A tryptophan in a loop, next to a phenylalanine, marked the binding site on a DinB-like domain-containing protein from Armatimonadota. The rest of the site lay on helices and was largely hydrophobic, with a few acidic residues. All structures and binding effects described here were inferred by computation, not observed in experiments.

Target sequence: MSNQLQMGLSELFREVFEGVAPEASGTWFVQGKEAIFDAVQQLPAADASVRKCGMSASIGAHVRHLCYYLQLFNANLREENPDSDWEGSWAVQEFDEESWQRLREELREEYDFAVDWYRSEPTYVDDEQAIYAIANLAHAAYHLGAIRALLPVAGRS

Starting 64-residue minibinder: SEREESRKRLLPVYRSEAAKAGGDIKAAIALLVKATPYFKATGEFPALSNEDMGRVILEVLKEQ

The predicted pose of the binder on its target:
């Protein structure tokens, strides 16, 4: 159970951010669409800053919030107890090219730390770590869906 | 409590979803994780945090 749980979580977490590994037998989240890094890597800051009619947050805000969640997750893995500011994690809705590039680099750094932990932590010290790993995956998958729904669709409709 | 009542309502839903995986743990994880955003978006389980839902997912996965 624990090895299958660790392998499943690590593979699915990678899929949400990077897509399927070359050896993977299928897709669960991306299904012919962009994973998080694919969705944001080529997206201009102006497009990341758009708040569509009826939408509460820009793509950039979703990415910033996702990055914040990963930062808290990773701090917990390092046994740190940072103060949290969930509402403040949504505060920035608009980005210039420099701040957008910094955010994407920061997201990559936080993802790299987390995915390495997923891959290297086969036994989960207790149920709490497994619960946090599952919740972190679910959170990332939610934001992948939200980001994809907001992507510009010109020439793809 | 409202949390416990919500948990009791969520368990059978997640058990039904996990059963579709036929014992494949990766598939069960994916199905349960994909179901979670829907419940959050509809407000069906407002008393449950992401960690609360993760706890129910783990419980169901251990049953597989």
């Amino acid at each position: 159970m624990s090895n299958q749980l660790q392998m499943g979580l690590s593979e699915l977490f990678r899929e949400v951010f990077e897509g399927v590994a070359p050896e993977a037998s299928g897709t669960w989240f991306v299904q012919g669409k962009e994973a998080i890094f694919d969705a944001v890597q080529q997206l201009p800051a102006a497009d990341a800053s758009v708040r569509k009619c009826g939408m509460s947050a820009s793509i950039g805000a979703h990415v910033r919030h996702l990055c914040y969640y990963l930062q808290l997750f990773n701090a917990n893995l390092r046994e740190e107890n940072p103060d949290s500011d969930w509402e403040g994690s949504w505060a920035v809705q608009e980005f210039d090219e420099e701040s957008w590039q910094r955010l994407r680099e920061e997201l990559r750094e936080e993802y790299d730390f987390a995915v390495d932990w997923y891959r290297s932590e086969p036994t989960y010290v207790d149920d709490e770590q497994a619960i946090y790993a599952i919740a972190n995956l679910a959170h990332a998958a939610y934001h992948l869906g939200a980001i994809r729904a907001l992507l510009p669709v010109a020439g793809r409709s | 409590s409202e949390r416990e009542e919500s948990r009791k309502r969520l368990l059978p839903v997640y058990r039904s979803e996990a059963a579709k995986a036929g014992g494949d743990i990766k598939a069960a994880i994916a199905l349960l994780v994909k179901a979670t955003p829907y419940f959050k978006a509809t407000g069906e389980f407002p008393a449950l945090s992401n960690e609360d839902m993760g706890r129910v997912i783990l419980e169901v996965l251990k049953e597989q």

The binder's second helix lay against target Trp28, Phe29 and the helical stretch around Leu12, while its third helix covered target Ile131 and Ile134. Each mutant was made from the best design so far and compared with it.

## Mutant 1: L61S

Leu61, in the binder's third helix, only grazed target Met1, Leu5 and Ile134. Its mutation to serine was predicted to be strongly deleterious. Ser61 made no stable target contact, and binder Ile29 lost target Gly8. The leucine may have supported the binder's own packing, since its light contacts hardly explained so large an effect.

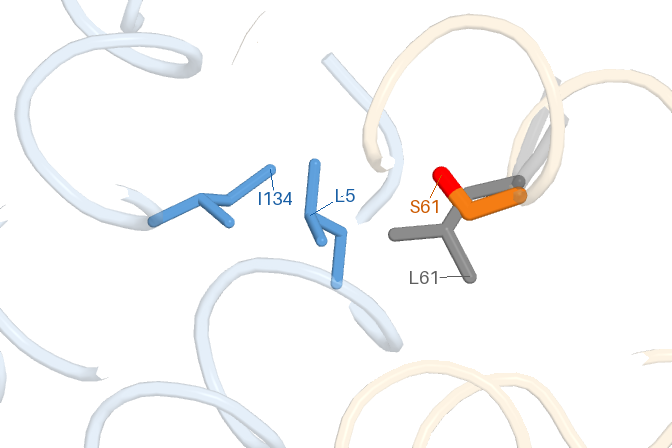
L61S beside target Leu5 and Ile134, with the old side chain gray, the new one orange and target residues blue. Only one of the repeated predictions is pictured each time, with dashes for its possible hydrogen bonds; a bond that most other predictions lack is treated as absent in the text.

## Mutant 2: E51Q+I57R

In the same helix, Glu51 rested on target Tyr132, and Ile57 on target Ile134. The double mutation was predicted to be severely deleterious, leaving no reliable binding mode. Placing a charged arginine against a hydrophobic patch was a plausible cause, although the mutations were not separated.

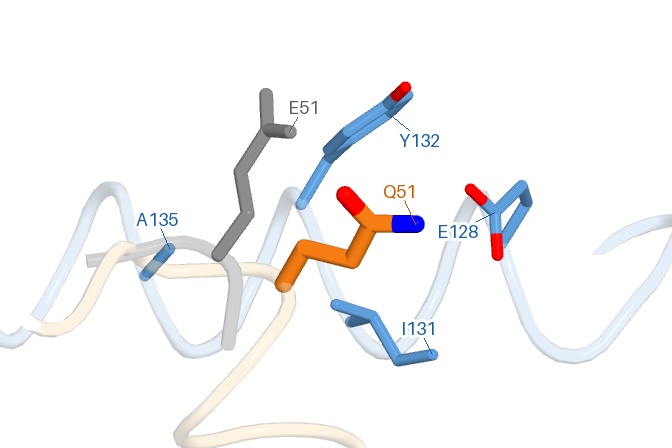
E51Q, superimposed on the earlier design's pose, near target Glu128, Ile131, Tyr132 and Ala135.

## Mutant 3: K34L+Q64H

Binder Lys34 hydrogen-bonded to the backbone of target Trp28 and lay against Phe29; the binder's terminal Gln64 had no regular target partner. Together, the mutations were predicted to be deleterious. Leu34 kept only Phe29, His64 stayed unengaged, and binder Glu51 left target Tyr132. Losing touch with the tryptophan may have contributed.

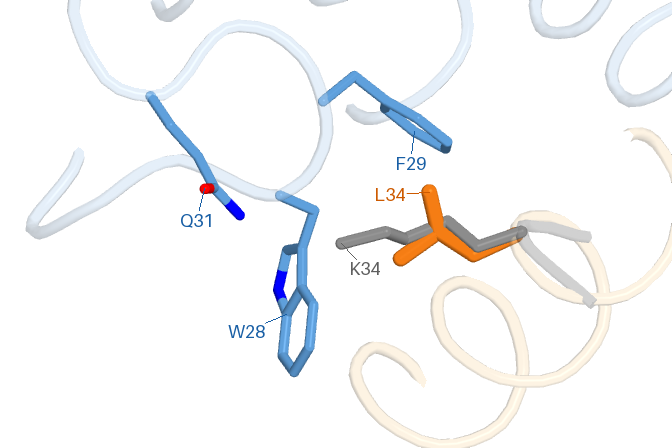
K34L with target Trp28, Phe29 and Gln31.

## Mutant 4: A30L+E51F

Both mutations added bulk, where binder Ala30 met target Leu12 and Trp28 and where Glu51 met target Tyr132. The predicted effect was deleterious. Phe51 spread across target Glu128, Ile131 and Tyr132, but Leu30 traded target Trp28 for Thr27, and binder Lys26 and Ala27 lost contacts. The leucine perhaps crowded the second helix away from the tryptophan.

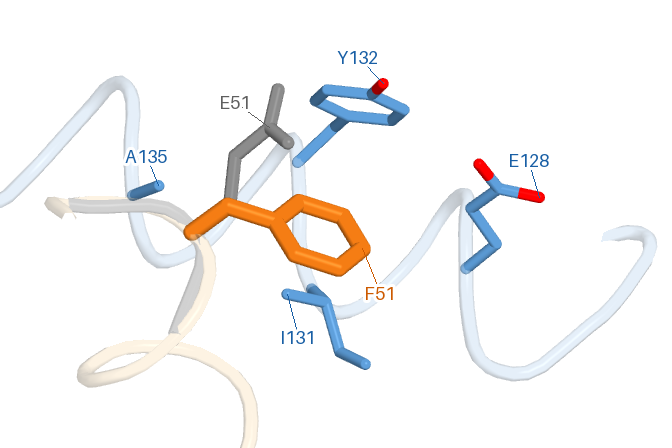
E51F among target Glu128, Ile131, Tyr132 and Ala135.

## Mutant 5: K26M+E51V

Binder Lys26 lay along target Gly8 and Leu12 and formed a salt bridge with Glu11, while binder Glu51 touched target Tyr132. Making both hydrophobic was predicted to be neutral. Met26 retained the packing and reached target Trp28, and Val51 still met Tyr132. New nonpolar contact may have offset the lost salt bridge.

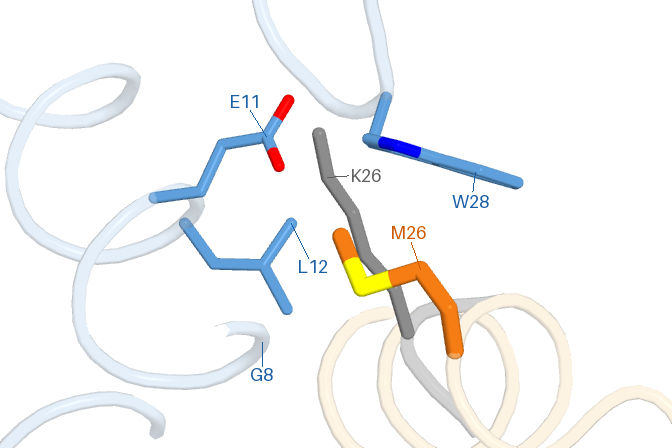
K26M with target Gly8, Glu11, Leu12 and Trp28.

## Mutant 6: I29F+N50R

Binder Ile29 nestled among target Leu5, Gly8, Leu9 and Leu12, whereas Asn50 brushed target Tyr69, Ala135 and His139. This pair of mutations was predicted to be strongly deleterious, and the binder could not be placed with confidence. A phenyl ring may have overfilled the isoleucine's niche, though the arginine could also have been responsible.

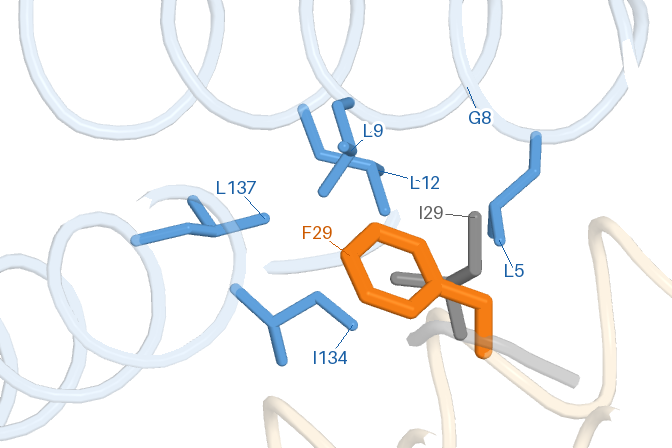
I29F among target Leu5, Gly8, Leu9, Leu12, Ile134 and Leu137.

## Mutant 7: N50F

Binder Asn50, lightly touching target Tyr69, Ala135 and His139, next became phenylalanine. The change was predicted to be deleterious. Phe50 engaged target Ala135, Ala138, His139 and Tyr142, but the binder shifted, and its Ile29 lost target Leu5, Gly8 and Leu9. The local gain apparently came at the expense of fit elsewhere.

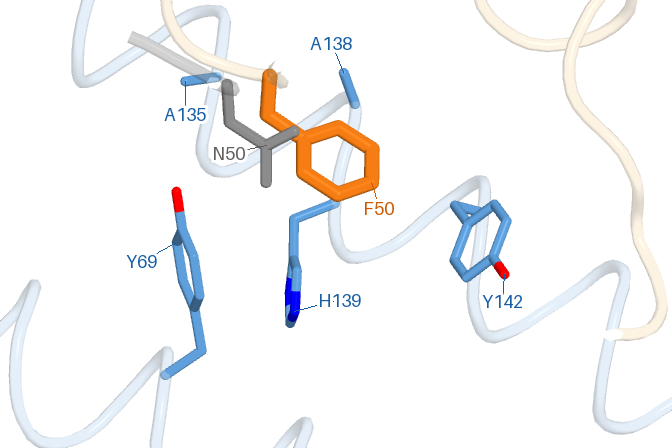
N50F with target Tyr69, Ala135, Ala138, His139 and Tyr142.

## Mutant 8: K34R

Arginine preserved the charge of binder Lys34, the partner of target Trp28 and Phe29. The prediction was neutral. Arg34 lacked the backbone hydrogen bond but lay against both aromatic residues. Considered alongside K34L+Q64H, this suggested that contact with Trp28 mattered more than that particular bond.

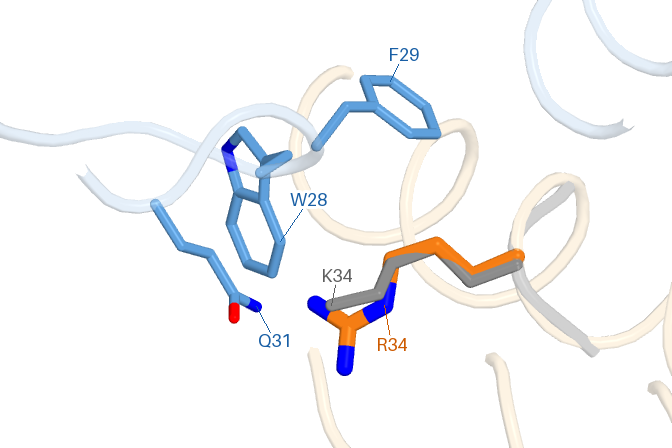
K34R beside target Trp28, Phe29 and Gln31.

## Mutant 9: V33F

Val33, in the binder's second helix, sat against target Phe29, Leu137 and Ala138. Phenylalanine here was predicted to be highly deleterious. The ring reached target Leu9 and Ile134 but gave up Ala138, and binder Lys26 lost target Leu12. The space probably suited a compact side chain.

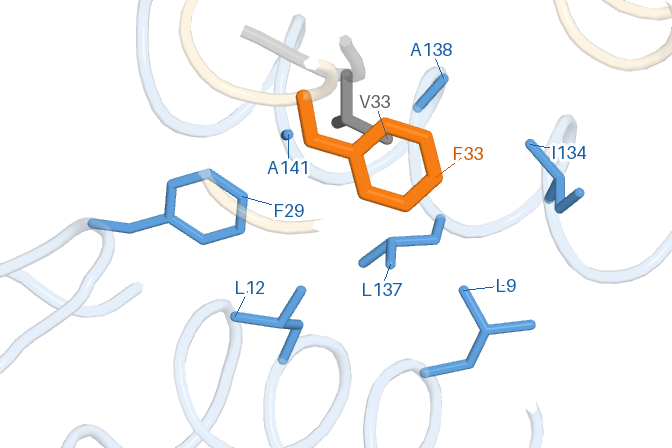
V33F amid target residues including Leu9, Phe29, Ile134, Leu137 and Ala138.

## Mutant 10: L58F

Leu58, in the binder's third helix, covered target Asp127, Ala130, Ile131 and Ile134. Its enlargement was predicted to be neutral, so the starting design remained the best so far. Phe58 kept those partners and added target Leu5, while binder Leu31 lost target Trp28. There seemed to be room for a ring, but little advantage.

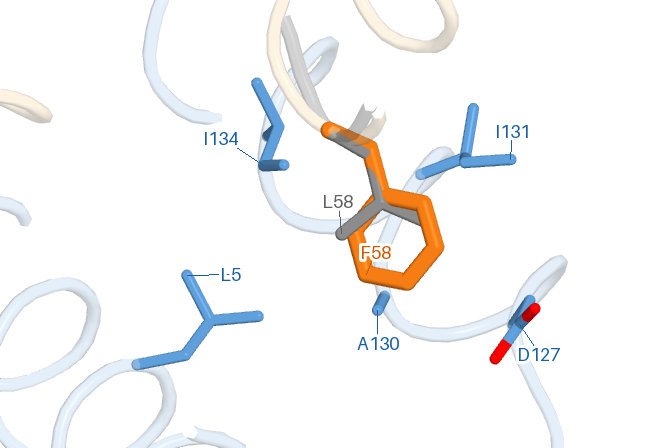
L58F with target Leu5, Asp127, Ala130, Ile131 and Ile134.

## Mutant 11: E51Q+G54A

Binder Glu51 lay on target Tyr132, and Gly54, a helical turn away, scarcely reached target Ile131 and Ile134. The combination was predicted to be beneficial and became the best design so far. Ala54 fitted against target Ile131, Ile134 and Ala135, while Gln51 made only glancing contacts. Alanine plausibly filled a gap and steadied the helix, though neither mutation was tested alone. Both were carried forward.

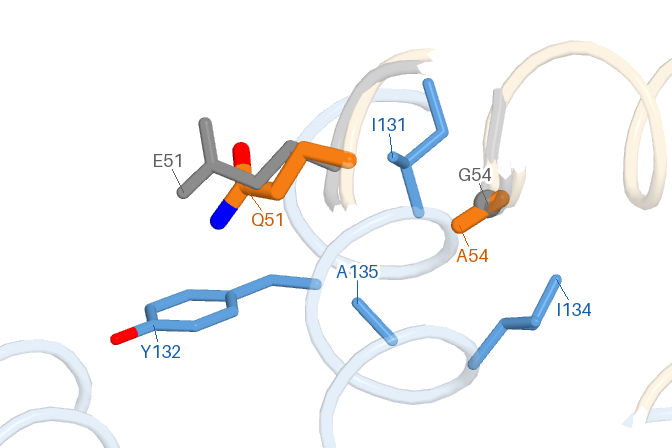
E51Q+G54A with target Ile131, Tyr132, Ile134 and Ala135.

## Mutant 12: L61G

Glycine removed the side chain of binder Leu61, which skimmed target Met1, Leu5 and Ile134. A strongly deleterious effect was predicted. Gly61 brushed target Ser2 and Leu5, while binder Ala30 and Val33 lost target Leu12 and Leu137, respectively. As with serine, these distant changes suggested a structural role for the leucine.

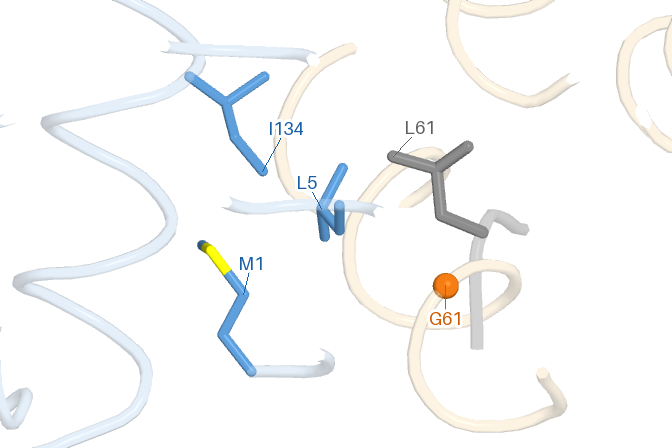
L61G near target Met1, Leu5 and Ile134.

## Mutant 13: K40M

Lys40, in the binder's second helix, had no persistent target contact. Methionine in its place was predicted to be neutral. Met40 just reached target Tyr142, probably too lightly to matter, and binder Asn50 gained contact with target Ala135.

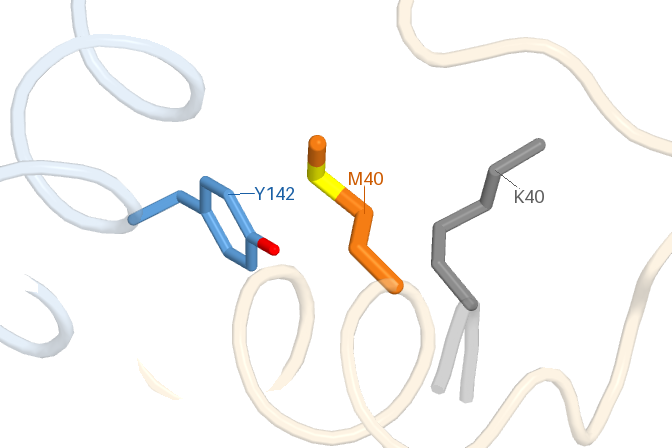
K40M beside target Tyr142.

## Mutant 14: A27K

Binder Ala27 rested against target Trp28. Introducing lysine had a neutral predicted effect. Lys27 still touched the tryptophan, presumably through its hydrocarbon stem, which would leave the charged tip in water.

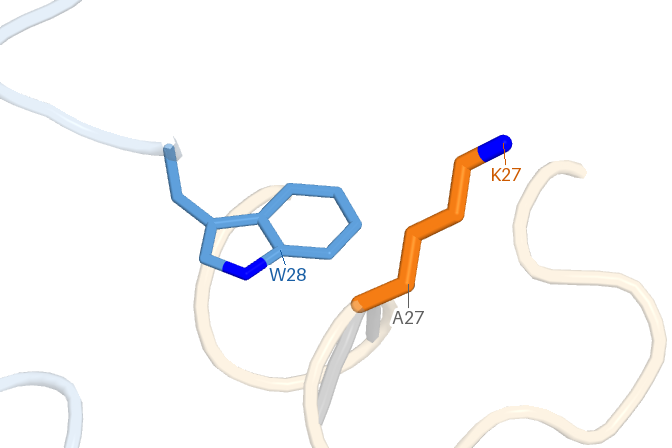
A27K beside target Trp28.

## Mutant 15: A30I+A54E

Binder Ala30 faced target Leu12 and Trp28, and Ala54 faced target Ile131, Ile134 and Ala135. Replacing both was predicted to be severely deleterious, and no dependable arrangement of the complex emerged. Either a branched side chain in a tight space or a carboxylate against nonpolar surface could have been the cause.

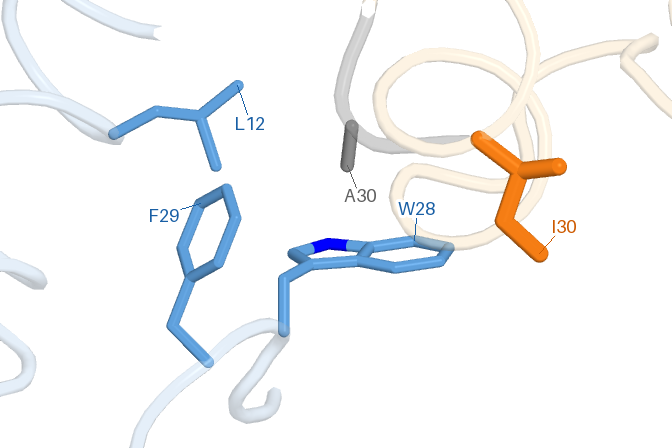
A30I, superimposed on the earlier design's pose, near target Leu12, Trp28 and Phe29.

## Mutant 16: Q51G+A54V

Binder Gln51 grazed target Ile131, Tyr132 and Ala135, while Ala54 pressed against target Ile131, Ile134 and Ala135. Shrinking the first and enlarging the second was predicted to be neutral. Val54 retained alanine's partners, and Gly51 hardly met the target. Position 54 thus appeared to accept a slightly larger nonpolar group, although opposing effects could have cancelled.

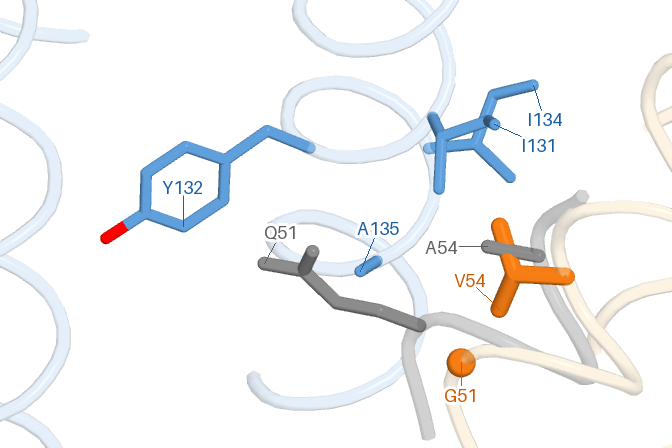
Q51G+A54V with target Ile131, Tyr132, Ile134 and Ala135.

## Mutant 17: P37V

Pro37, in the binder's second helix, contacted target Tyr142. Valine was predicted to be beneficial, and it joined E51Q+G54A in the best design so far. Val37 touched both target Ala141 and Tyr142, and binder Lys40 now settled against that tyrosine. Broader packing probably helped, as might restoring the backbone NH that proline lacks.

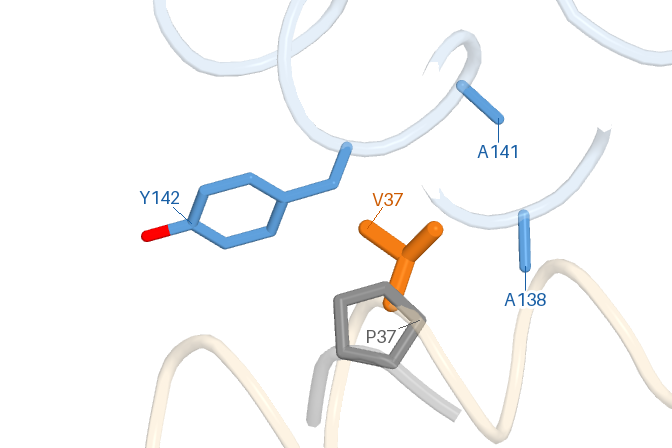
P37V with target Ala138, Ala141 and Tyr142.

## Mutant 18: R55K

Binder Arg55 formed a salt bridge with target Glu128 and leaned on Ile131. The exchange for lysine was predicted to be neutral. Lys55 kept the packing without the salt bridge, suggesting that this ion pair contributed little.

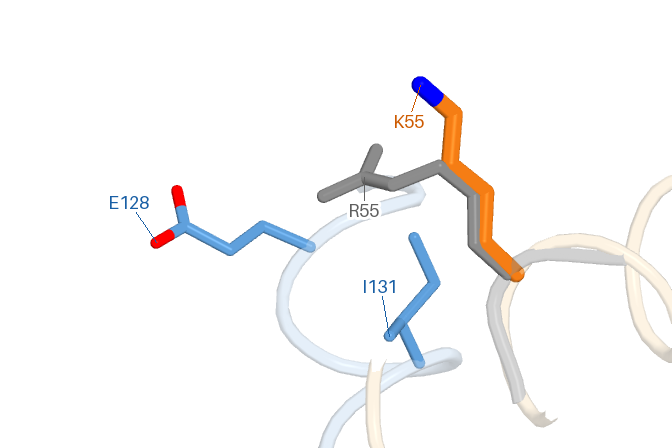
R55K beside target Glu128 and Ile131.

## Mutant 19: K34M+A54Y

Binder Lys34 held target Trp28 and Phe29, and Ala54 sat among target Ile131, Ile134 and Ala135. Jointly, the mutations were predicted to be strongly deleterious. Met34 lost Trp28, Tyr54 left both isoleucines to lie on target Ala135 and Ala138, and binder Val37 and Lys40 lost contacts. Tyrosine was probably too large, though the lost loop contact may also have counted.

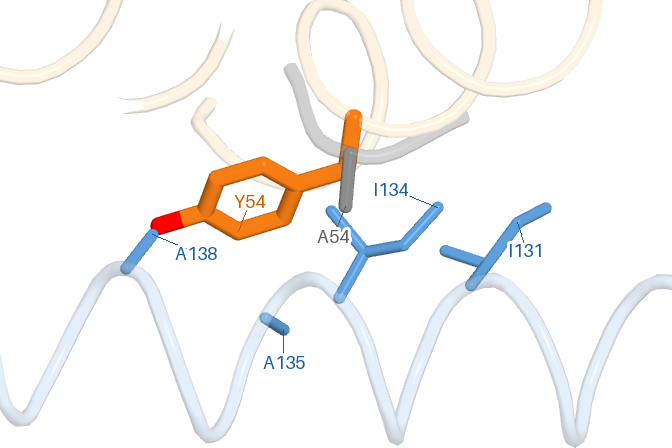
A54Y with target Ile131, Ile134, Ala135 and Ala138.

## What the predictions favored

The best design overall carried P37V+E51Q+G54A, a combination predicted to be strongly beneficial relative to the start, with a confidently modelled interface.

Final sequence: SEREESRKRLLPVYRSEAAKAGGDIKAAIALLVKATVYFKATGEFPALSNQDMARVILEVLKEQ

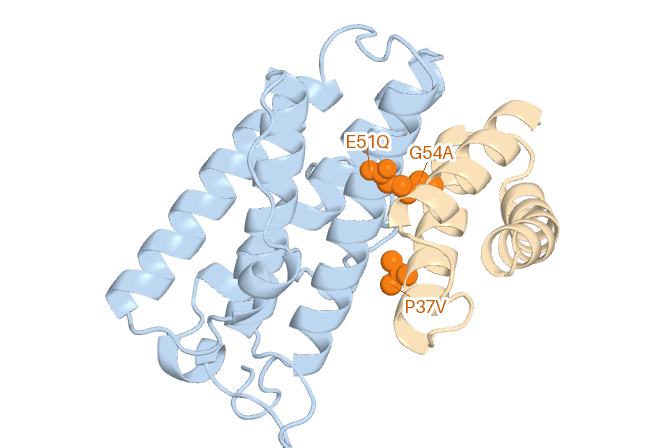
The whole final complex, with the target pale blue, the binder pale orange and the side chains of P37V+E51Q+G54A as orange spheres.

The predictions favored a closely fitted hydrophobic face. On the binder's second helix, this meant Ile29 among the target's leucines, a small Ala30 beside target Trp28, a compact Val33 beside target Phe29, and Val37 against target Ala141 and Tyr142. Lysine or arginine at position 34 maintained contact with both aromatic loop residues. On the third helix, they favored alanine or valine at 54, Ile57, and leucine or phenylalanine at 58, covering target Ile131 and Ile134, with Leu61 retained despite its sparse contacts.

Binder positions 26, 27, 40, 51 and 55 appeared more tolerant. The predictions argued against aromatic rings at 33 and 50 and against shortening Leu61. Less certainly, because the evidence came from paired mutations, they also disfavored added bulk at 29 and 30, nonpolar replacements at 34, tyrosine at 54, and charge at 54 or 57.